Scientist: The target is the cyanophage baseplate Pam3 plug gp18 domain-containing protein from Mannheimia.

Target sequence: MDLYHIPLKAVANQRVHCQIEGQELEITLHTRLDNRLYISLKCNKQPIVYNRICQNLTPLIDVDYLPIKGVLFFRDSQGNQDPDYKELGKRYRLYWGG

Starting nanobody, numbered sequentially along its chain: EVQLVESGGGVVQPGGSLRLSCAASGSIDNPDIMAWYRQAPGKQRELVALIFFNGFTRSADSVKGRFTISRVNAKDTVYLQMNSLRPEDTALYYCYMRNLPDDPSDKYWGQGTLVTVSS

Folding the sequences together gives this model.
């Protein structure tokens, strides 16, 4: 299994487009009033994840109907904390493992 | 160099159970990901199950409800409990461990242990 790092900016809200396993993935990240990071995902313009809280080393896509075999997850490079926007792309990185 | 050593493979009748284990011969210092893969004759190697260091797991649809992955972080050891075995589970089972971030030297594969399910 090889890991692919999905580049992110250290901002409270962003939308990133990428190609994963031949599928168009739209990643929307937003920080809510609880200062927690949330993710919504579209695959080929269809919503597959809506406002899921981002947790360290926790798969973000768990639905079985997708043609996606890999895992999408965050990893804290300095410890065991859930990601927040201030260190996205540095301490908190989004990975695809497939 | 660290080596992964699988054990627990063998011949079993359909409906039977096996427990695979895999331990590192040295220290990997709590691998972020441990997993089991399998490869049947004439087929591509496929992910069977994976487990993160925090205990979160993911399994292939073909084994859900029958196979359980687990790990013991203090021993750098991963297990696969295989219940209700079927002939189509016959394969060479490979252990996999890795750390993050993406250091190529942090990926480890075992040599495999054979599981044969036949009546």
């Amino acid at each position: 299994m090889d890991l692919y790092h999905i580049p992110l900016k250290a901002v409270a809200n962003q939308r990133v487009h990428c190609q994963i396993e031949g599928q168009e993935l739209e990643i929307t990240l937003h920080t809510r009033l609880d200062n927690r990071l949330y993710i919504s995902l579209k695959c080929n313009k269809q919503p597959i994840v809506y406002n899921r809280i981002c947790q360290n080393l926790t798969p973000l896509i768990d639905v079985d109907y997708l043609p996606i075999k890999g895992v999408l997850f965050f990893r804290d490079s300095q410890g065991n904390q859930d990601p927040d926007y201030k260190e996205l792309g540095k301490r908190y990185r989004l990975y695809w493992g497939g | 160099e660290v080596q992964l050593v699988e054990s627990g493979g063998g011949v079993v009748q359909p409906g039977g159970s096996l427990r695979l284990s895999c331990a590192a011969s040295g220290s990997i210092d709590n691998p972020d990901i441990m997993a089991w893969y399998r490869q049947a004759p004439g087929k591509q190697r496929e992910l069977v199950a994976l487990i993160f260091f925090n205990g979160f797991t993911r399994s292939a649809d073909s084994v859900k409800g029958r196979f359980t992955i687990s790990r013991v972080n203090a021993k750098d050891t991963v297990y696969l409990q295989m219940n209700s075995l079927r002939p189509e589970d016959t394969a060479l089972y490979y252990c996999y461990m890795r750390n993050l971030p993406d250091d190529p030297s942090d990926k480890y594969w075992g040599q495999g242990t054979l599981v044969t399910v036949s009546s």

Colleague: Every structure and effect on binding here is a computational judgment of a modelled interface, not a measurement.

Scientist: Suppose the first round swaps the binder's phenylalanine 52 to valine, in CDR2. Is that an upgrade for binding?

Colleague: No, a large predicted downgrade. Phe52 rests against the target's loop residues Leu57 and Pro59 and its strand residue Phe73. With valine, no reliable binding pose emerges. It is probably too short to cover this hydrophobic patch.

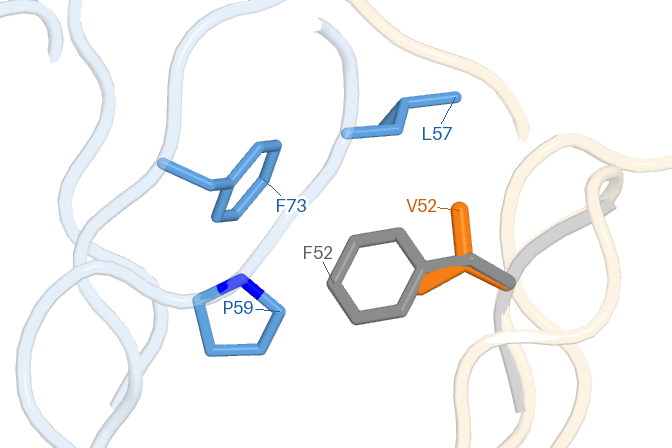
Phenylalanine 52 to valine, overlaid on the earlier pose, with the old side chain gray, the new one orange, and target Leu57, Pro59 and Phe73 blue. Here and below, any dashes link polar atoms that lie close in one sampled model; the text goes by what most predictions agree on, which may be fewer bonds.

Scientist: Does phenylalanine 52 to tyrosine improve recognition of the target?

Colleague: No, predicted recognition worsens, and the pose is again uncertain. Tyrosine keeps the ring but adds a hydroxyl, which may be costly to bury among nonpolar side chains. Phe52 stays.

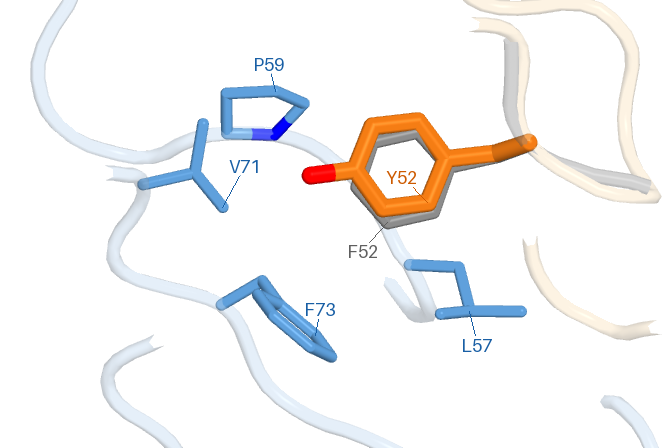
Phenylalanine 52 to tyrosine, overlaid on the earlier pose beside target Leu57, Pro59, Val71 and Phe73.

Scientist: Rate lysine 107 to glutamine, in CDR3: helps, hurts, or neutral?

Colleague: It helps predicted binding, and this becomes the parent sequence. Lys107 forms a salt bridge with target Asp2, whereas glutamine only grazes target Met1. Elsewhere, binder Ile33 settles against Met1, and framework Tyr37 hydrogen-bonds to the backbone of target Gly98. The binder's Tyr96 and Arg98 lose their bonds to Met1's backbone, and Arg98 eases off target Leu3. The benefit may come from this wider rearrangement.

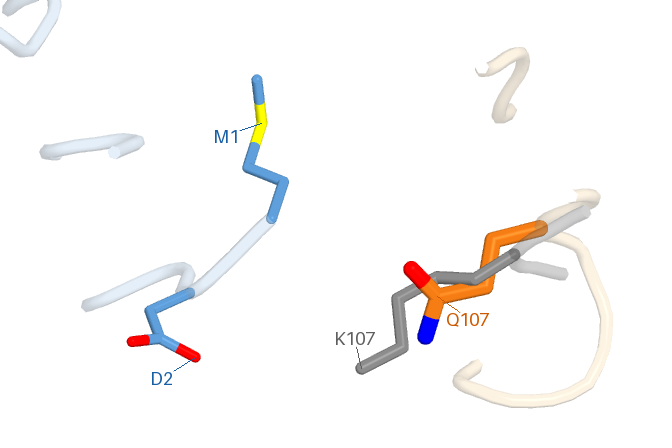
Lysine 107 to glutamine, with target Met1 and Asp2.

Scientist: How would proline 101 to glycine, also in CDR3, change engagement with the target?

Colleague: It weakens modelled engagement, so proline stays. Pro101 brushes target Arg93 and Tyr95, while glycine holds no lasting contact, although binder Arg98 returns to target Leu3. Such light contacts explain little, but glycine may loosen this version of the loop.

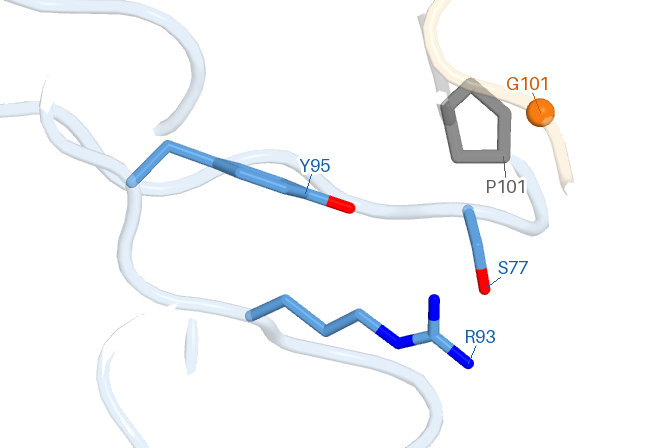
Proline 101 to glycine, with target Ser77, Arg93 and Tyr95.

Scientist: Would a variant with arginine 58 to lysine, in CDR2, bind better or worse than the parent sequence?

Colleague: Neither; it is predicted to be about the same and isn't kept. Arginine hydrogen-bonds to the backbone of target Ile68 and Gly70. Lysine instead lies against Gly70 and Val71, apparently an even trade.

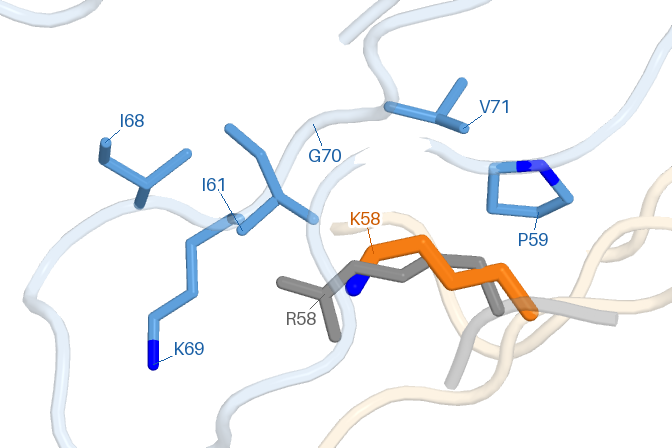
Arginine 58 to lysine, with target residues including Ile68, Gly70 and Val71.

Scientist: Suppose we swap the binder's phenylalanine 52 to threonine. An upgrade?

Colleague: No, a steep computed downgrade, with no dependable pose. Small and polar, threonine seems a poor substitute for a ring against target Leu57, Pro59 and Phe73.

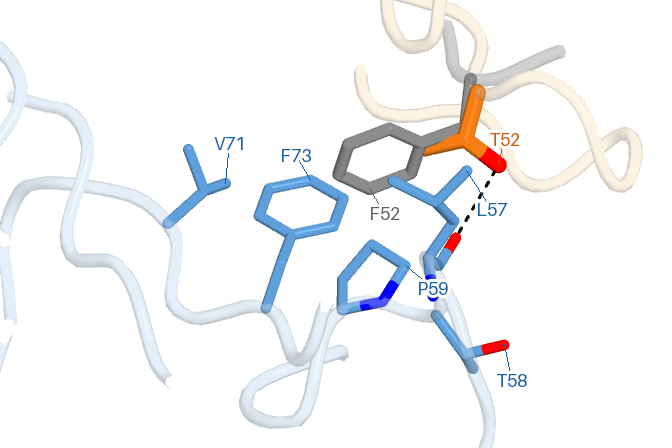
Phenylalanine 52 to threonine, with target Leu57, Thr58, Pro59, Val71 and Phe73.

Scientist: Do threonine 57 to asparagine in CDR2 and tyrosine 96 to histidine in CDR3 together improve recognition?

Colleague: No, predicted recognition worsens sharply, and both are dropped. In the parent sequence, Thr57 skims target Pro59 and Tyr96 leans on target Met1. The variant cannot be placed with confidence. Disturbed packing against the methionine is plausible, but neither swap is tested alone.

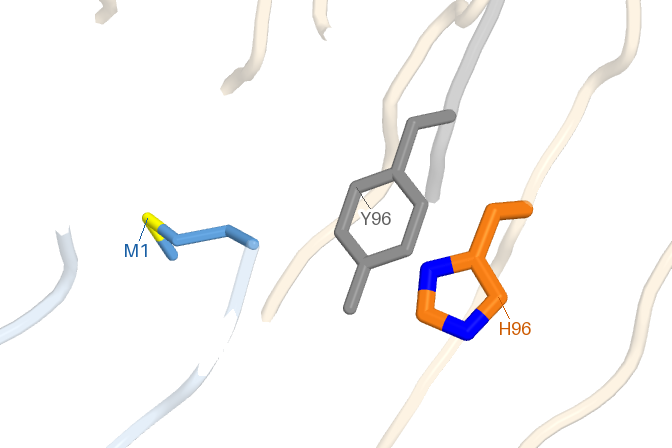
Tyrosine 96 to histidine, with target Met1.

Scientist: Rate this round: asparagine 54 to leucine in CDR2, with leucine 100 to aspartate and aspartate 102 to alanine in CDR3.

Colleague: It hurts predicted binding badly, leaving no trustworthy pose. Binder Asn54 hydrogen-bonds to the backbone of target Asn56 and Leu57, which a leucine side chain cannot do. Leu100 nestles against target Leu3, Phe73 and Arg75, where aspartate might bury a charge, and Asp102 touches target Tyr95. Any of these swaps could contribute, and none is kept.

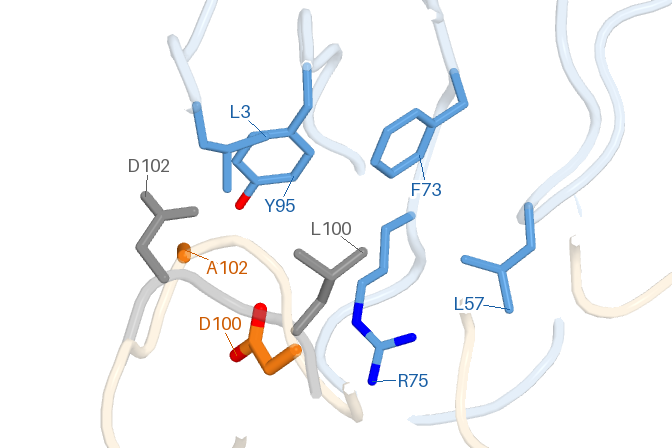
Leucine 100 to aspartate and aspartate 102 to alanine, with target Leu3, Leu57, Phe73, Arg75 and Tyr95.

Scientist: How would phenylalanine 56 to asparagine, in CDR2, change engagement?

Colleague: It greatly strengthens predicted engagement, giving a new parent sequence. The phenylalanine lies on target Thr58 and Pro59, while the asparagine hydrogen-bonds to Thr58 and the backbone of target Leu57. This edge of the target loop seems to prefer a partner for its polar groups over a hydrophobic cover.

Binder Ile33 also reaches target Phe73. Binder Arg58 gains packing with target Pro59 and a salt bridge to Asp64, but loses its bond to Ile68, and binder Leu50 leaves target Val71.

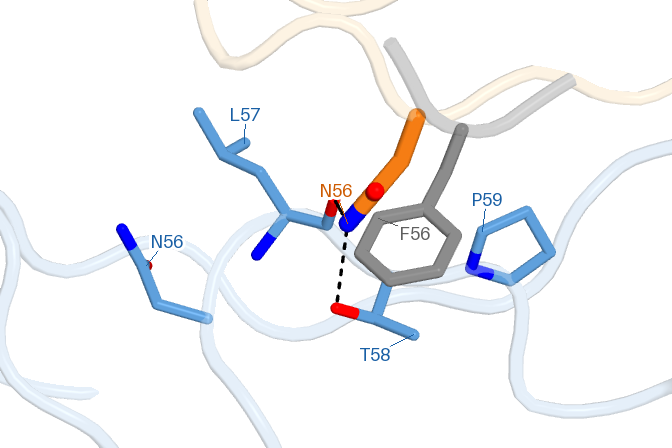
Phenylalanine 56 to asparagine, with the target's Asn56, Leu57, Thr58 and Pro59.

Scientist: On this parent sequence, is arginine 58 to lysine better or worse?

Colleague: About the same in the prediction, so arginine stays. It contacts target Pro59, Gly70 and Val71, bonds to the backbone of Ile61 and Gly70, and pairs with Asp64. Lysine retains only the Pro59 and Val71 packing, suggesting those polar links add little net benefit.

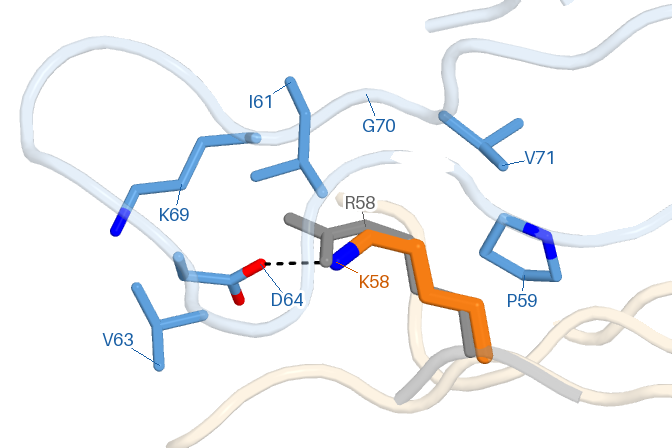
Arginine 58 to lysine, with target residues including Pro59, Ile61, Asp64, Gly70 and Val71.

Scientist: Suppose we combine isoleucine 33 to threonine, phenylalanine 52 to tyrosine and leucine 100 to valine, one in each CDR. An upgrade?

Colleague: No, a major predicted downgrade, without a convincing pose. All three original residues supply hydrophobic packing around target Phe73, with Ile33 also reaching target Met1 and Leu100 reaching Leu3, Arg75 and Tyr95. Tyr52 is already unfavorable alone, and the shorter side chains may compound that. The parent sequence stands.

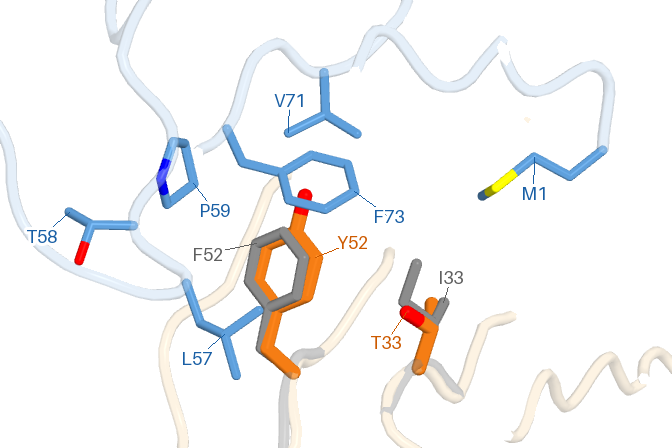
Phenylalanine 52 to tyrosine and isoleucine 33 to threonine, overlaid on the earlier pose near target Met1, Leu57, Pro59, Val71 and Phe73.

Scientist: Does arginine 58 to lysine, paired with arginine 98 to leucine in CDR3, improve recognition?

Colleague: Yes, modelled recognition improves, and both carry forward. Arg98 hardly reaches target Met1 and Leu3, whereas leucine sits against Leu3. Lys58 bonds to the backbone of target Ile61 and touches Val71. The binder's Asp32, Leu50 and Phe52 gain packing with target Arg75, Val71 and Thr58, respectively. Since Lys58 alone is neutral on the same parent sequence, the swap at 98 appears to make the difference.

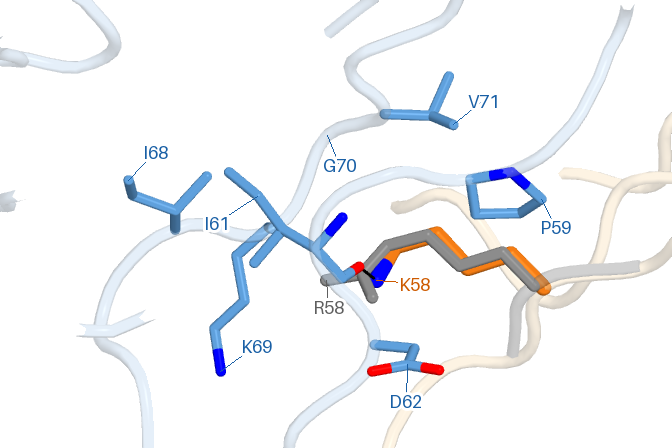
Arginine 58 to lysine, with target residues including Pro59, Ile61 and Val71.

Scientist: Rate phenylalanine 53 to glycine in CDR2, with aspartate 102 to asparagine in CDR3.

Colleague: Neutral by prediction, and neither is kept. Position 53 only grazes target Leu57 with or without its ring, and 102 gives up just a faint touch on target Arg93. There seems little to lose.

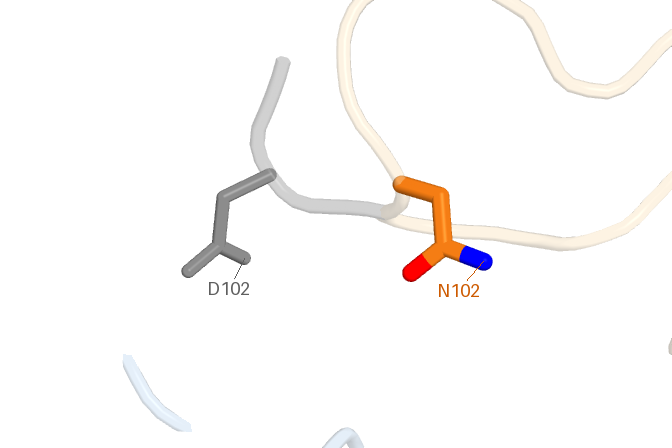
Aspartate 102 to asparagine, with the old binder overlaid on the new pose and no target residue close enough to draw.

Scientist: How would the binder's phenylalanine 53 to lysine, proline 101 to glycine and aspartate 106 to leucine change engagement?

Colleague: They strengthen computed engagement, and all enter the parent sequence. Lys53 rests on target Leu57 more fully than phenylalanine does, despite nearing the like charge of target Arg75. In CDR3, position 101 skims Arg75 before and after, and 106 has no persistent contact either way. The lysine's hydrocarbon stem may help, but this round isolates no swap, and Gly101 alone is unfavorable in an earlier background.

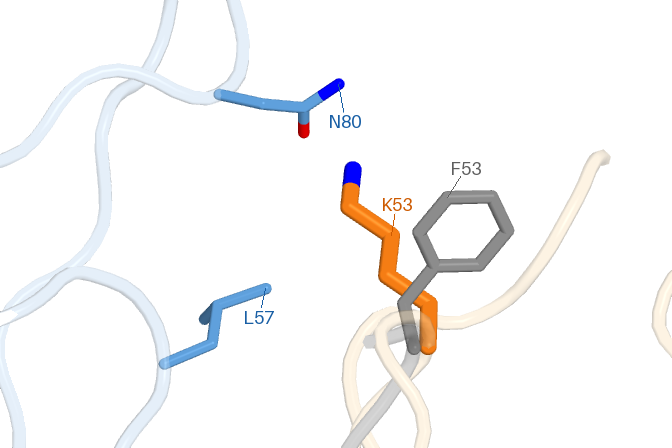
Phenylalanine 53 to lysine, with target Leu57 and Asn80.

Scientist: Would the binder do better or worse with aspartate 102 to tyrosine?

Colleague: Neither; expected binding is about the same, so aspartate remains. Neither side chain holds a contact with the target, leaving the added ring no evident job.

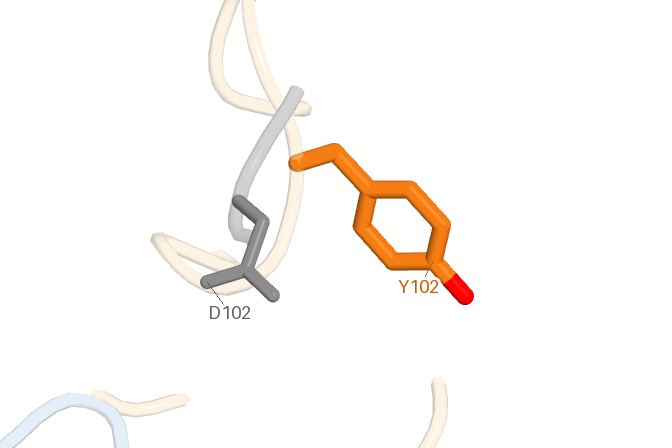
Aspartate 102 to tyrosine, with the old binder overlaid on the new pose and no target residue within drawing range.

Scientist: Suppose we swap lysine 53 to arginine and threonine 57 to isoleucine in CDR2, plus serine 105 to alanine in CDR3. An upgrade?

Colleague: No, the prediction is more of a wash, and none is adopted. Arginine keeps the packing on target Leu57 and adds a hydrogen bond to Asn80, but remains near positive Arg75. Binder positions 57 and 105 still only brush target Pro59 and Leu3, respectively.

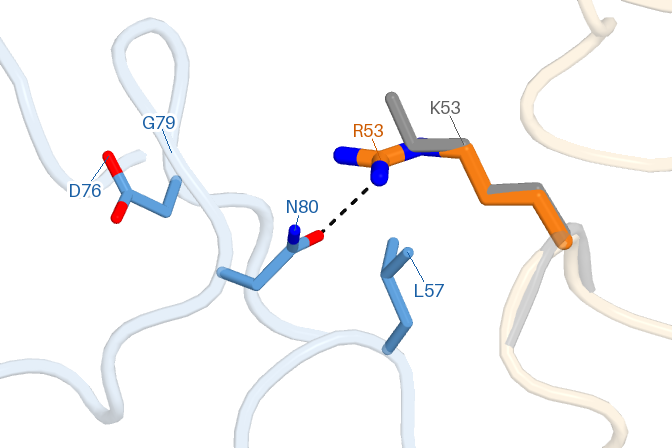
Lysine 53 to arginine, with target Leu57, Asp76, Gly79 and Asn80.

Scientist: Does the binder's leucine 98 to glycine improve recognition?

Colleague: No, predicted recognition is unaffected, and leucine stays. Glycine gives up the contact with target Leu3 at no apparent cost. The earlier gain here may therefore owe more to removing arginine's charge or bulk than to adding leucine's packing.

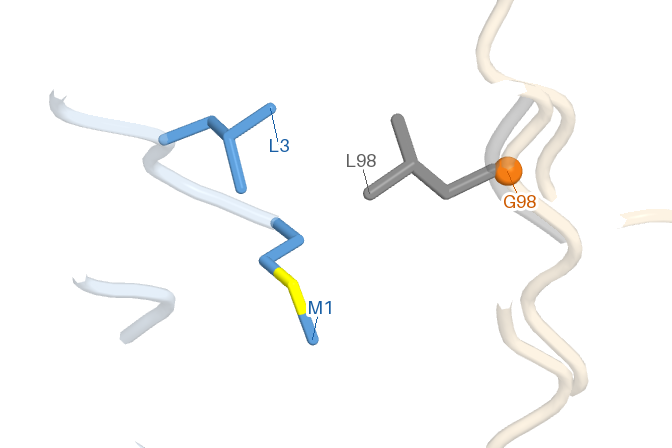
Leucine 98 to glycine, with target Met1 and Leu3.

Scientist: Rate the binder's leucine 100 to glutamine: helps, hurts, or neutral?

Colleague: Neutral, as modelled, so it isn't kept. Leucine contacts target Leu3, Phe73, Arg75 and Tyr95, and its backbone hydrogen-bonds to Arg75. Glutamine merely grazes Arg75, but other contacts may compensate. Binder Leu98 meets Arg75, Asp32 shifts its packing from Arg75 to target Leu57, and Lys53 escapes Arg75's charge and bonds to target Asn80. Binder Asn54, however, loses its packing on Leu57.

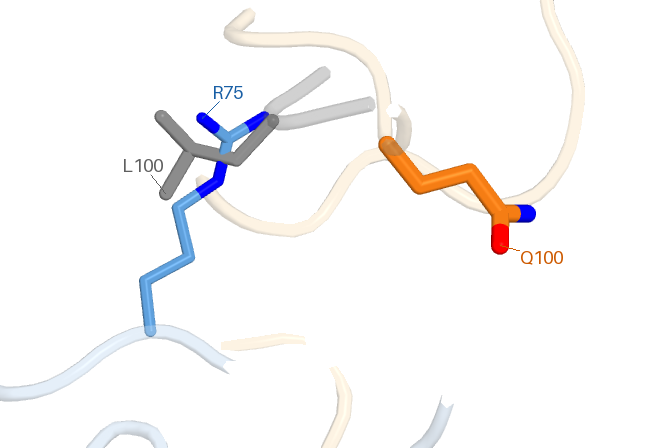
Leucine 100 to glutamine beside target Arg75, with the old binder overlaid on the new pose.

Scientist: Would the binder's leucine 106 to aspartate be better or worse than the parent sequence?

Colleague: About the same in predicted binding, so leucine is retained. Neither residue steadily touches the target. This reversal suggests that Leu106 contributes little to the gain it accompanies alongside Lys53 and Gly101.

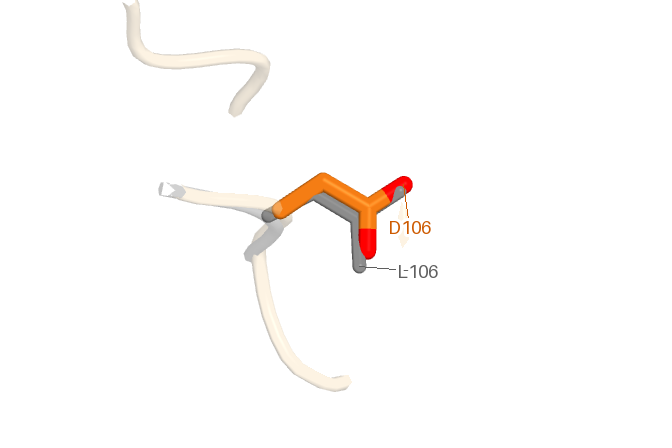
Leucine 106 to aspartate, with no target residue near enough to show.

Scientist: Which design is best overall?

Colleague: The one carrying Lys53, Asn56, Lys58, Leu98, Gly101, Leu106 and Gln107. Its predicted binding is far better than the starting design's, and its interface is modelled with confidence.

Final sequence: EVQLVESGGGVVQPGGSLRLSCAASGSIDNPDIMAWYRQAPGKQRELVALIFKNGNTKSADSVKGRFTISRVNAKDTVYLQMNSLRPEDTALYYCYMLNLGDDPSLQYWGQGTLVTVSS

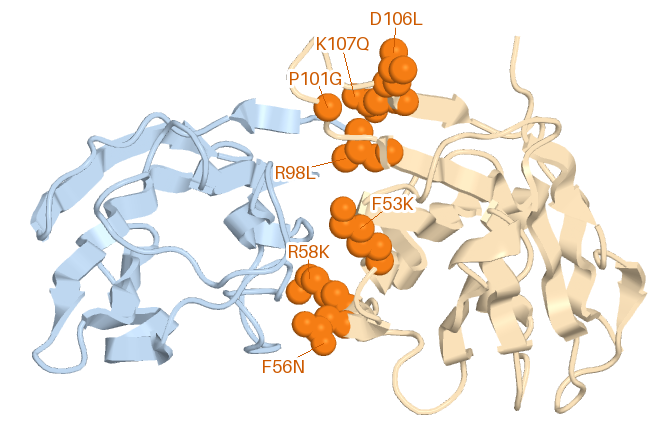
The whole final complex, with the target pale blue, the binder pale orange and side chains that differ from the start as orange spheres.

Scientist: So what does this target want from a binder?

Colleague: The predictions favor a hydrophobic center with a hydrogen-bonding rim. Binder Phe52 covers target Leu57, Pro59, Val71 and Phe73, supported by nonpolar Ile33, Leu50 and Leu100, although 100 tolerates glutamine. Asparagines at binder 54 and 56 bond to the target loop from Asn56 to Thr58, with the clearest evidence for binder 56.

Near the target's N-terminus, they favor uncharged residues at binder 98 and 107, with Gln107 ultimately bonding to Met1's backbone and Tyr96 resting against that residue. Binder Asp32 and Lys64 form salt bridges with target Arg75 and Asp64, though neither is tested. Lysine or arginine serves at binder 53 and 58, while 102 and 106 are permissive.

The predictions argue against shrinking Phe52 or giving it a hydroxyl. They also counsel caution with combined swaps that disturb the binder's Ile33, Asn54, Tyr96 or Leu100.